Researcher: The target is the archaeal small ribosomal subunit protein uS19: MALRELKFYGKSQEELKQMSIKEFAQLVPARQRRSLLKGFSDAQKSFLKKLEKKGNNVKTHCRNMIVIPQLLDRNIMIYSGKEFVPLTITVEMLGHYLGEFVMTRRKVSHNAPGIGATKSSSSISVR

The starting design is a 63-residue minibinder: SRREELEREVRRFLDTAREQGWTPRAIRRIIKRMFDPRMLRIAKRLAREEEEYRFVREILKGI

The predicted pose of the binder on its target:
Amino acid sequence: MALRELKFYGKSQEELKQMSIKEFAQLVPARQRRSLLKGFSDAQKSFLKKLEKKGNNVKTHCRNMIVIPQLLDRNIMIYSGKEFVPLTITVEMLGHYLGEFVMTRRKVSHNAPGIGATKSSSSISVR
Amino acid sequence: SRREELEREVRRFLDTAREQGWTPRAIRRIIKRMFDPRMLRIAKRLAREEEEYRFVREILKGI
């Protein structure tokens, strides 16, 4: 659920979804604006088409996809380098790249560090 | 009250960002774009006073 008090430029989700890409581009930083006005890559277009058909849970590698209003309230899976991370698109994400919301740091388990620190034992047991 | 509601929403935002591992850059840009002065003040206070929100101190620098 998105935060109730957060609105993108005071607009409702319906107002945002009715905006054209050109109109929305005026609300984002210049780099993102230039990218949106230039158009989507083939991979980005494919992702958008799949999302239109399936509605949710579409996997993508397009970490450089800019969050546009068409993505609001959708659940997607974004590639994090080794795995796909589920992400629900909310209004605060608009105008950012999808990759900005991908976890790049995992909690390191420090329970039993002695065994983990002696990975030679694990290597030996490969056989 | 409205103040309590704002604080609840700021906490929820920060909790979500922490739990999902959003980049500091994304968190900072969202705060700059979408937090009004009261929400920003709450975020600064939480970062100062509560251990679980200390990660936000660097993010709020210069804001």

Where do they meet?

Modeller: The site combines the target's helical residues E92, M93, E100 and F101 with nearby loops and its N-terminal stretch. The binder presents its first two helices and the loop between them. All structures and binding effects here are computational estimates that experiments would have to confirm.

Researcher: What does R12M do in the binder's first helix?

Modeller: It underperforms the starting design in silico. R12 only grazes the target's M1, A2 and R4, and with methionine there is no reliable binding pose. Such faint contacts do not explain the loss.

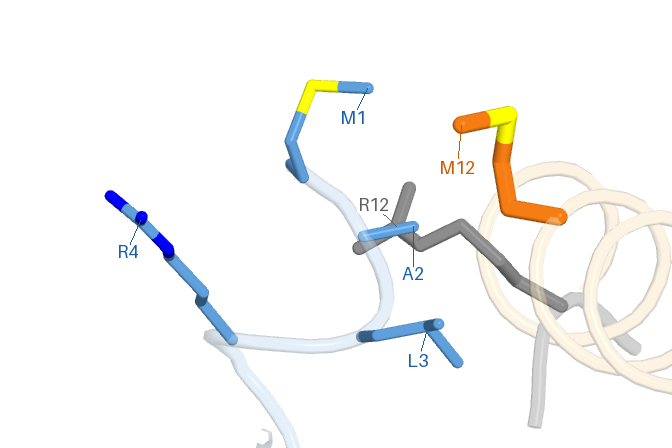
R12M is shown near target M1, A2, L3 and R4, with the old side chain gray, the new one orange and target residues blue. Here and below, any dashes link polar atoms that lie close in one sampled model; the text counts only contacts that most of the models share.

Researcher: And the charge reversal E19K, further along that helix?

Modeller: Predicted affinity is about the same. Neither glutamate nor lysine keeps a steady contact with the target, which may be why the charge matters little here.

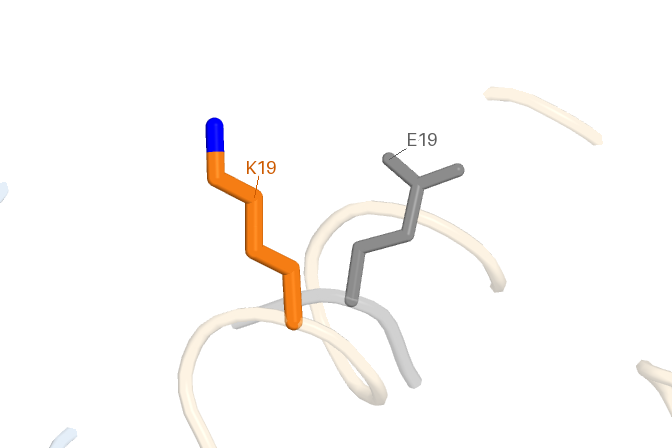
E19K is shown with no target residue close enough to be drawn.

Researcher: How does F13V fare, also in the first helix?

Modeller: The predicted effect is neutral. F13 rests against target L3, whereas the smaller valine just brushes target L6 and E92. Elsewhere, binder R12 gains a salt bridge to target E92 and binder Q20 meets target L87, possibly making up for the lost packing.

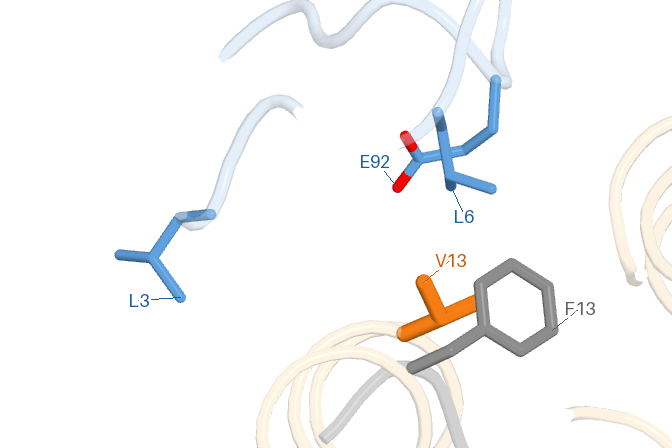
F13V is shown with target L3, L6 and E92.

Researcher: What about F13Y together with E19H?

Modeller: That mutant is predicted to weaken binding greatly, and no dependable pose emerges. Tyrosine adds a hydroxyl to the ring that lay against target L3, while histidine replaces a residue with no stable partner. Neither substitution appears alone, so I cannot divide the blame.

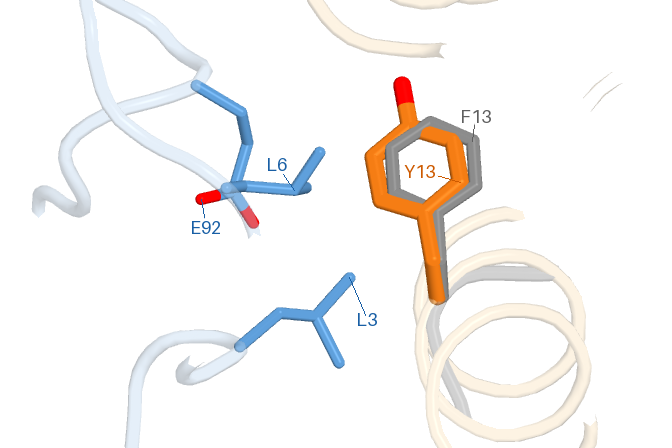
F13Y is shown with target L3, L6 and E92, the mutant laid onto the earlier design's pose.

Researcher: What happens with L6F, near the binder's N-terminus?

Modeller: It performs about as well as the starting design in silico. Leucine skims target E5 and phenylalanine skims target M1, so the larger ring seems to find little to bury itself against.

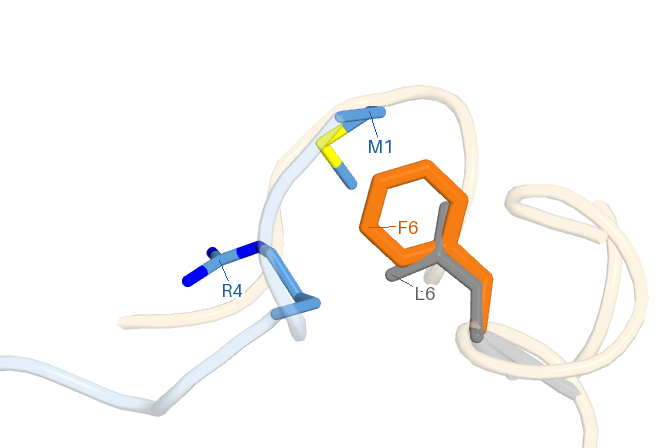
L6F is shown with target M1 and R4, the old binder laid onto the new pose.

Researcher: And I30K with M34R, in the second helix?

Modeller: Predicted affinity falls sharply, and the binder's placement becomes uncertain. I30 lies against target E92 and F101, and M34 against target L6, K7, V91 and E92. Positive charges might seem suited to E92, but burying them among nonpolar neighbours is probably costly. Their separate effects are unknown.

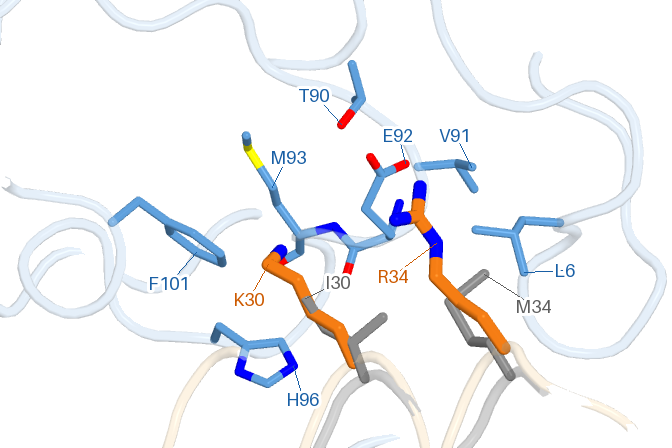
I30K and M34R are shown with target L6, T90, V91, E92, M93, H96 and F101, the mutant laid onto the earlier design's pose.

Researcher: What does W22M do in the loop between the helices?

Modeller: The predicted effect is strongly negative. W22 nestles against target M93 and F101, while the methionine mutant has no trustworthy pose. Methionine is hydrophobic too, so I infer that this patch needs the breadth and rigidity of the indole ring.

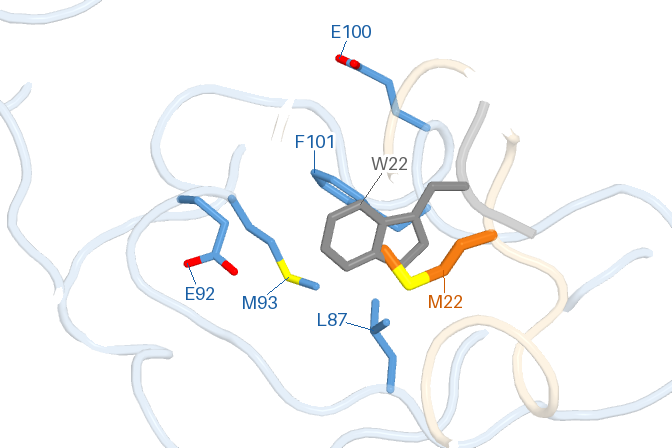
W22M is shown with target L87, E92, M93, E100 and F101.

Researcher: How about F13P?

Modeller: It is predicted to weaken binding. The ring that met target L3 is gone, and the pose is unresolved. Since valine is tolerated here, a smaller side chain alone is an unlikely cause. Proline lacks a backbone NH and probably disturbs the helix.

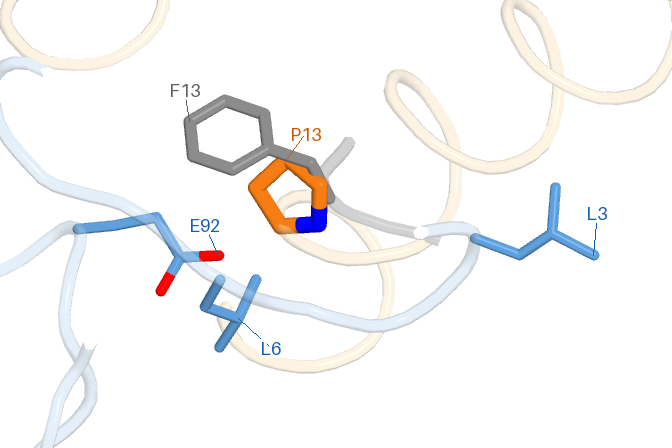
F13P is shown with target L3, L6 and E92.

Researcher: And R12E?

Modeller: Predicted affinity falls, with no convincing pose. Glutamate might be expected to suit target R4, which the arginine grazes along with M1 and A2, yet it loses ground as methionine does. Arginine may help through overall charge or the binder's own structure, but the contacts cannot settle that.

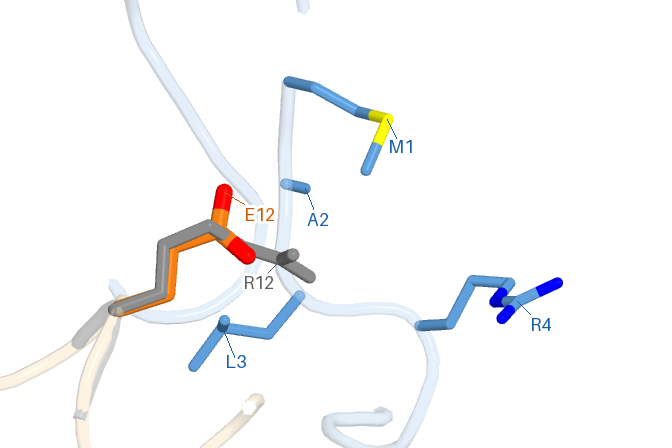
R12E is shown with target M1, A2, L3 and R4, the mutant laid onto the earlier design's pose.

Researcher: What comes of E9Y in the first helix plus T23N in the loop?

Modeller: The pair outperforms the starting design in silico and becomes the running best. E9 touches target L3 but sits near the like charge of target E5. Tyrosine removes that charge, keeps the L3 contact, and lies against target E92, hydrogen bonding to it. T23 contacts target E100 and shares a backbone-to-backbone hydrogen bond with it, while N23 makes that bond with target F101 and nestles against F101 and M103.

The pose shifts too: binder F13 trades target L3 for E92, and binder Q20 settles against target T88, hydrogen bonding to its backbone. This mutant alone cannot show which substitution is responsible.

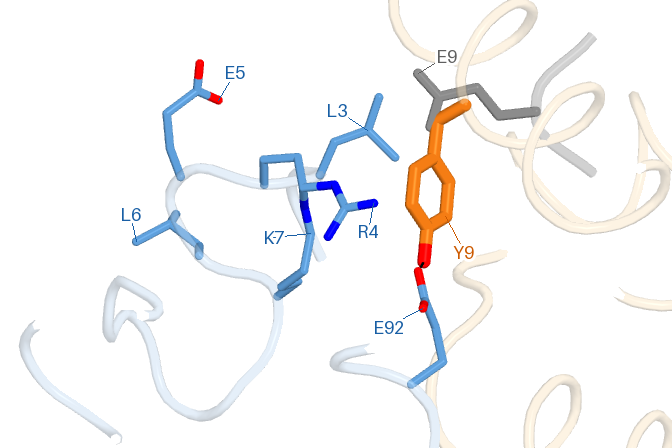
E9Y is shown with target L3, R4, E5, L6, K7 and E92.

Researcher: With those two carried forward, what does L6T do?

Modeller: Predicted affinity rises, making this the running best. Leucine has only a glancing contact with target L3, and threonine has no steady contact at all. A polar side chain may suit this peripheral spot, but the contacts do not account for the gain.

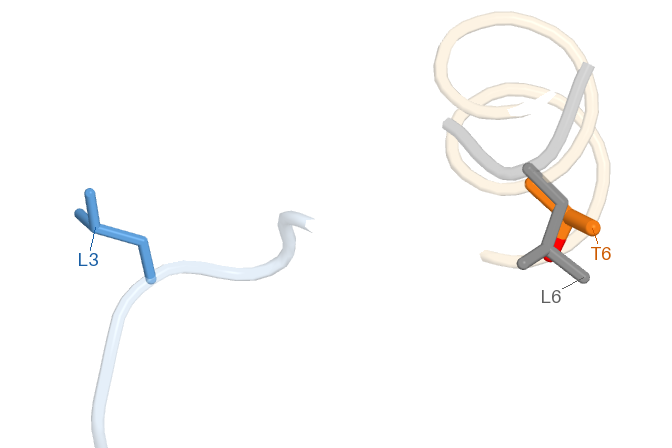
L6T is shown with target L3.

Researcher: And N23Q on that background?

Modeller: It underperforms the running best in silico. Glutamine's backbone pairs with target E100 instead of F101, and its contacts move from F101 and M103 to E100. As the pose shifts, binder A26 loses target F101, and binder Q20 leaves target T88 to hydrogen bond with the backbone of target P86. One extra methylene seems enough to change how the loop is seated.

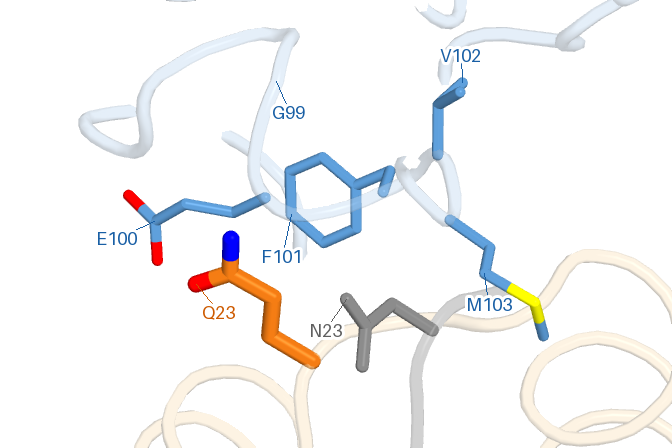
N23Q is shown with target G99, E100, F101, V102 and M103.

Researcher: What about A26Y with I30W, in the second helix?

Modeller: The predicted effect is severely negative, leaving no reliable pose. A26 fits against target E100 and F101, and I30 against target E92, H96 and F101. There is probably no room for both aromatic rings, though either one could be the main problem.

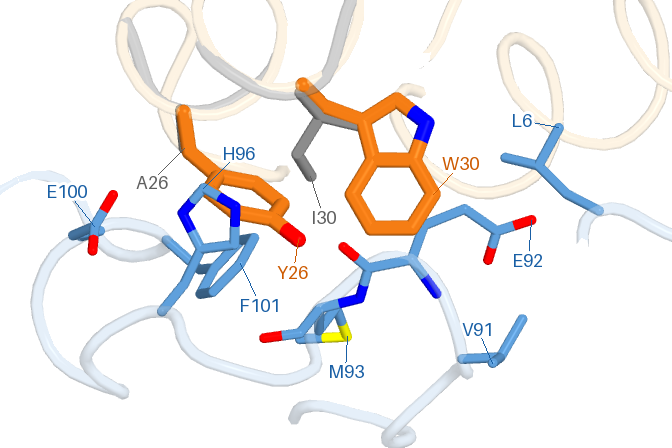
A26Y and I30W are shown with target L6, V91, E92, M93, H96, E100 and F101, the mutant laid onto the earlier design's pose.

Researcher: What if Y9E and N23T restore those two starting residues, with T6 kept?

Modeller: Predicted affinity drops steeply. Y9 lies against target R4 in this model of the running best, whereas E9 hydrogen bonds to the backbone of target L6. T23 bonds to the backbone of target E100 instead of F101, still touching M103, and binder W22 gains contact with target E92. Both 23 variants that favor E100 over F101 thus fall short, although here position 9 changes as well.

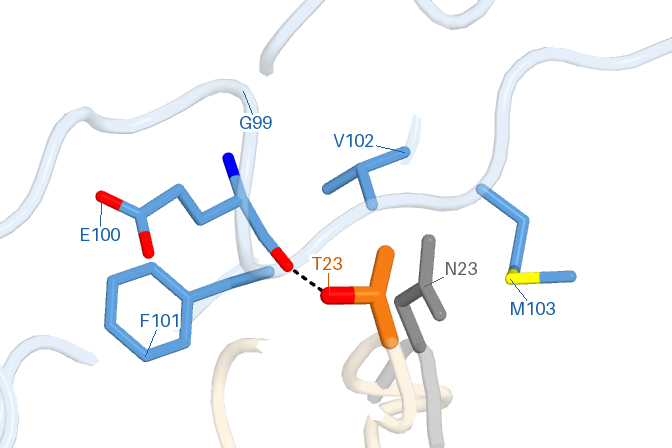
N23T is shown with target G99, E100, F101, V102 and M103.

Researcher: And Y9E alone?

Modeller: It is predicted to weaken binding, though less than the double substitution. Tyrosine's contact with target R4 gives way to a glutamate resting against target L6. Y9 therefore appears to contribute in its own right, perhaps by offering a broad uncharged surface near the target's acidic residues. The larger loss when N23T is added suggests that N23 contributes too.

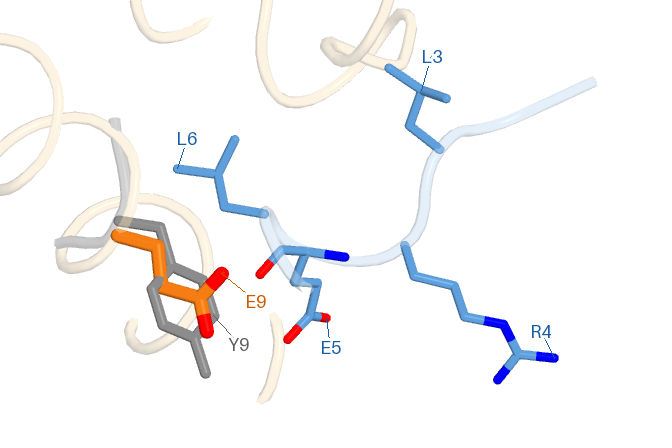
Y9E is shown with target L3, R4, E5 and L6.

Researcher: What does R33E do in the second helix?

Modeller: It is predicted to strengthen binding and joins the running best. Both arginine and glutamate hydrogen bond to target H96, so the partner is unchanged. A carboxylate may suit that histidine better, or ease repulsion from the binder's own R29, but both ideas are inferences.

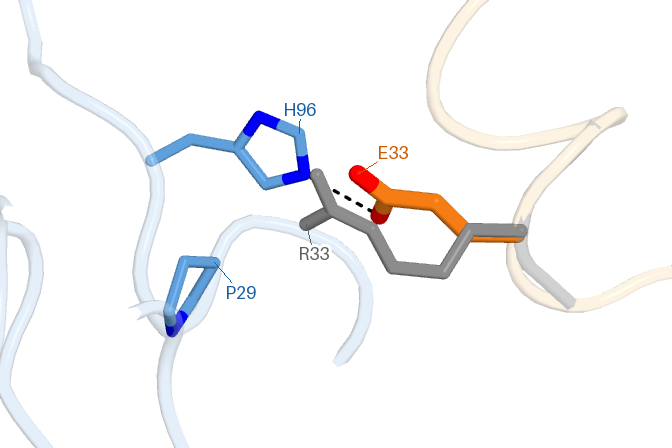
R33E is shown with target P29 and H96.

Researcher: And R12Y, with E33 in place?

Modeller: It underperforms the running best by a wide margin in silico. Neither arginine nor tyrosine holds a steady target contact, so the interface offers no explanation. Nonpolar, acidic and aromatic replacements for R12 all fare worse in the predictions.

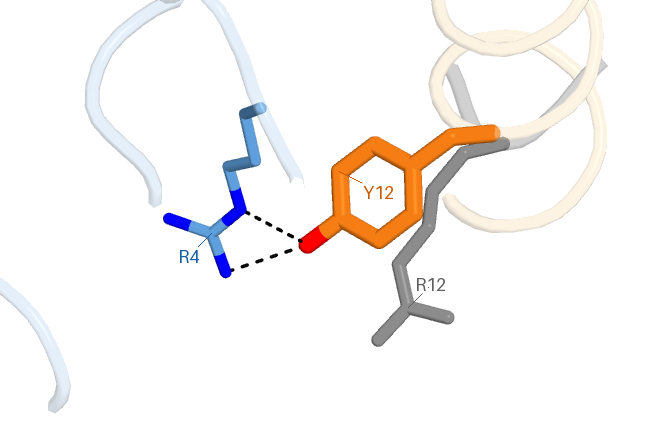
R12Y is shown with target R4.

Researcher: Which design is best overall?

Modeller: The one carrying L6T, E9Y, T23N and R33E. It far outperforms the starting design in silico, and its interface is predicted with confidence.

Its sequence is: SRREETERYVRRFLDTAREQGWNPRAIRRIIKEMFDPRMLRIAKRLAREEEEYRFVREILKGI

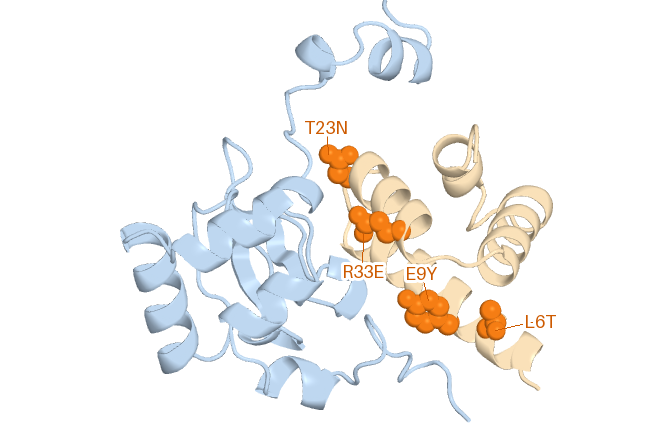
The whole final complex is shown with the target pale blue, the binder pale orange and the side chains that differ from the start as orange spheres.

Researcher: So what does this target want from a binder?

Modeller: The predictions favor close nonpolar packing around target M93 and F101, edged with polar contacts. In the binder's loop, that means a broad aromatic W22 against both residues, and a short amide, N23, whose backbone pairs with F101 and which joins binder P24 against target M103. In the second helix, a small A26 and aliphatic I30 meet target F101, and M34 meets target E92. Binder R29 forms a salt bridge with target E100, and an acidic E33 is favored beside target H96.

In the first helix, the predictions favor tyrosine at 9, which in the final model touches target L6 and hydrogen bonds to target E92. Binder F13 also meets E92, and Q20 bonds to the backbone of target T88. Threonine at 6 and arginine at 12 are preferred despite having no steady contacts.

The predictions argue against methionine at 22, glutamine at 23, glutamate at 9, proline at 13 and replacing R12. They also disfavor three pairings: F13Y with E19H, positive charges at 30 and 34, and bulky rings at 26 and 30.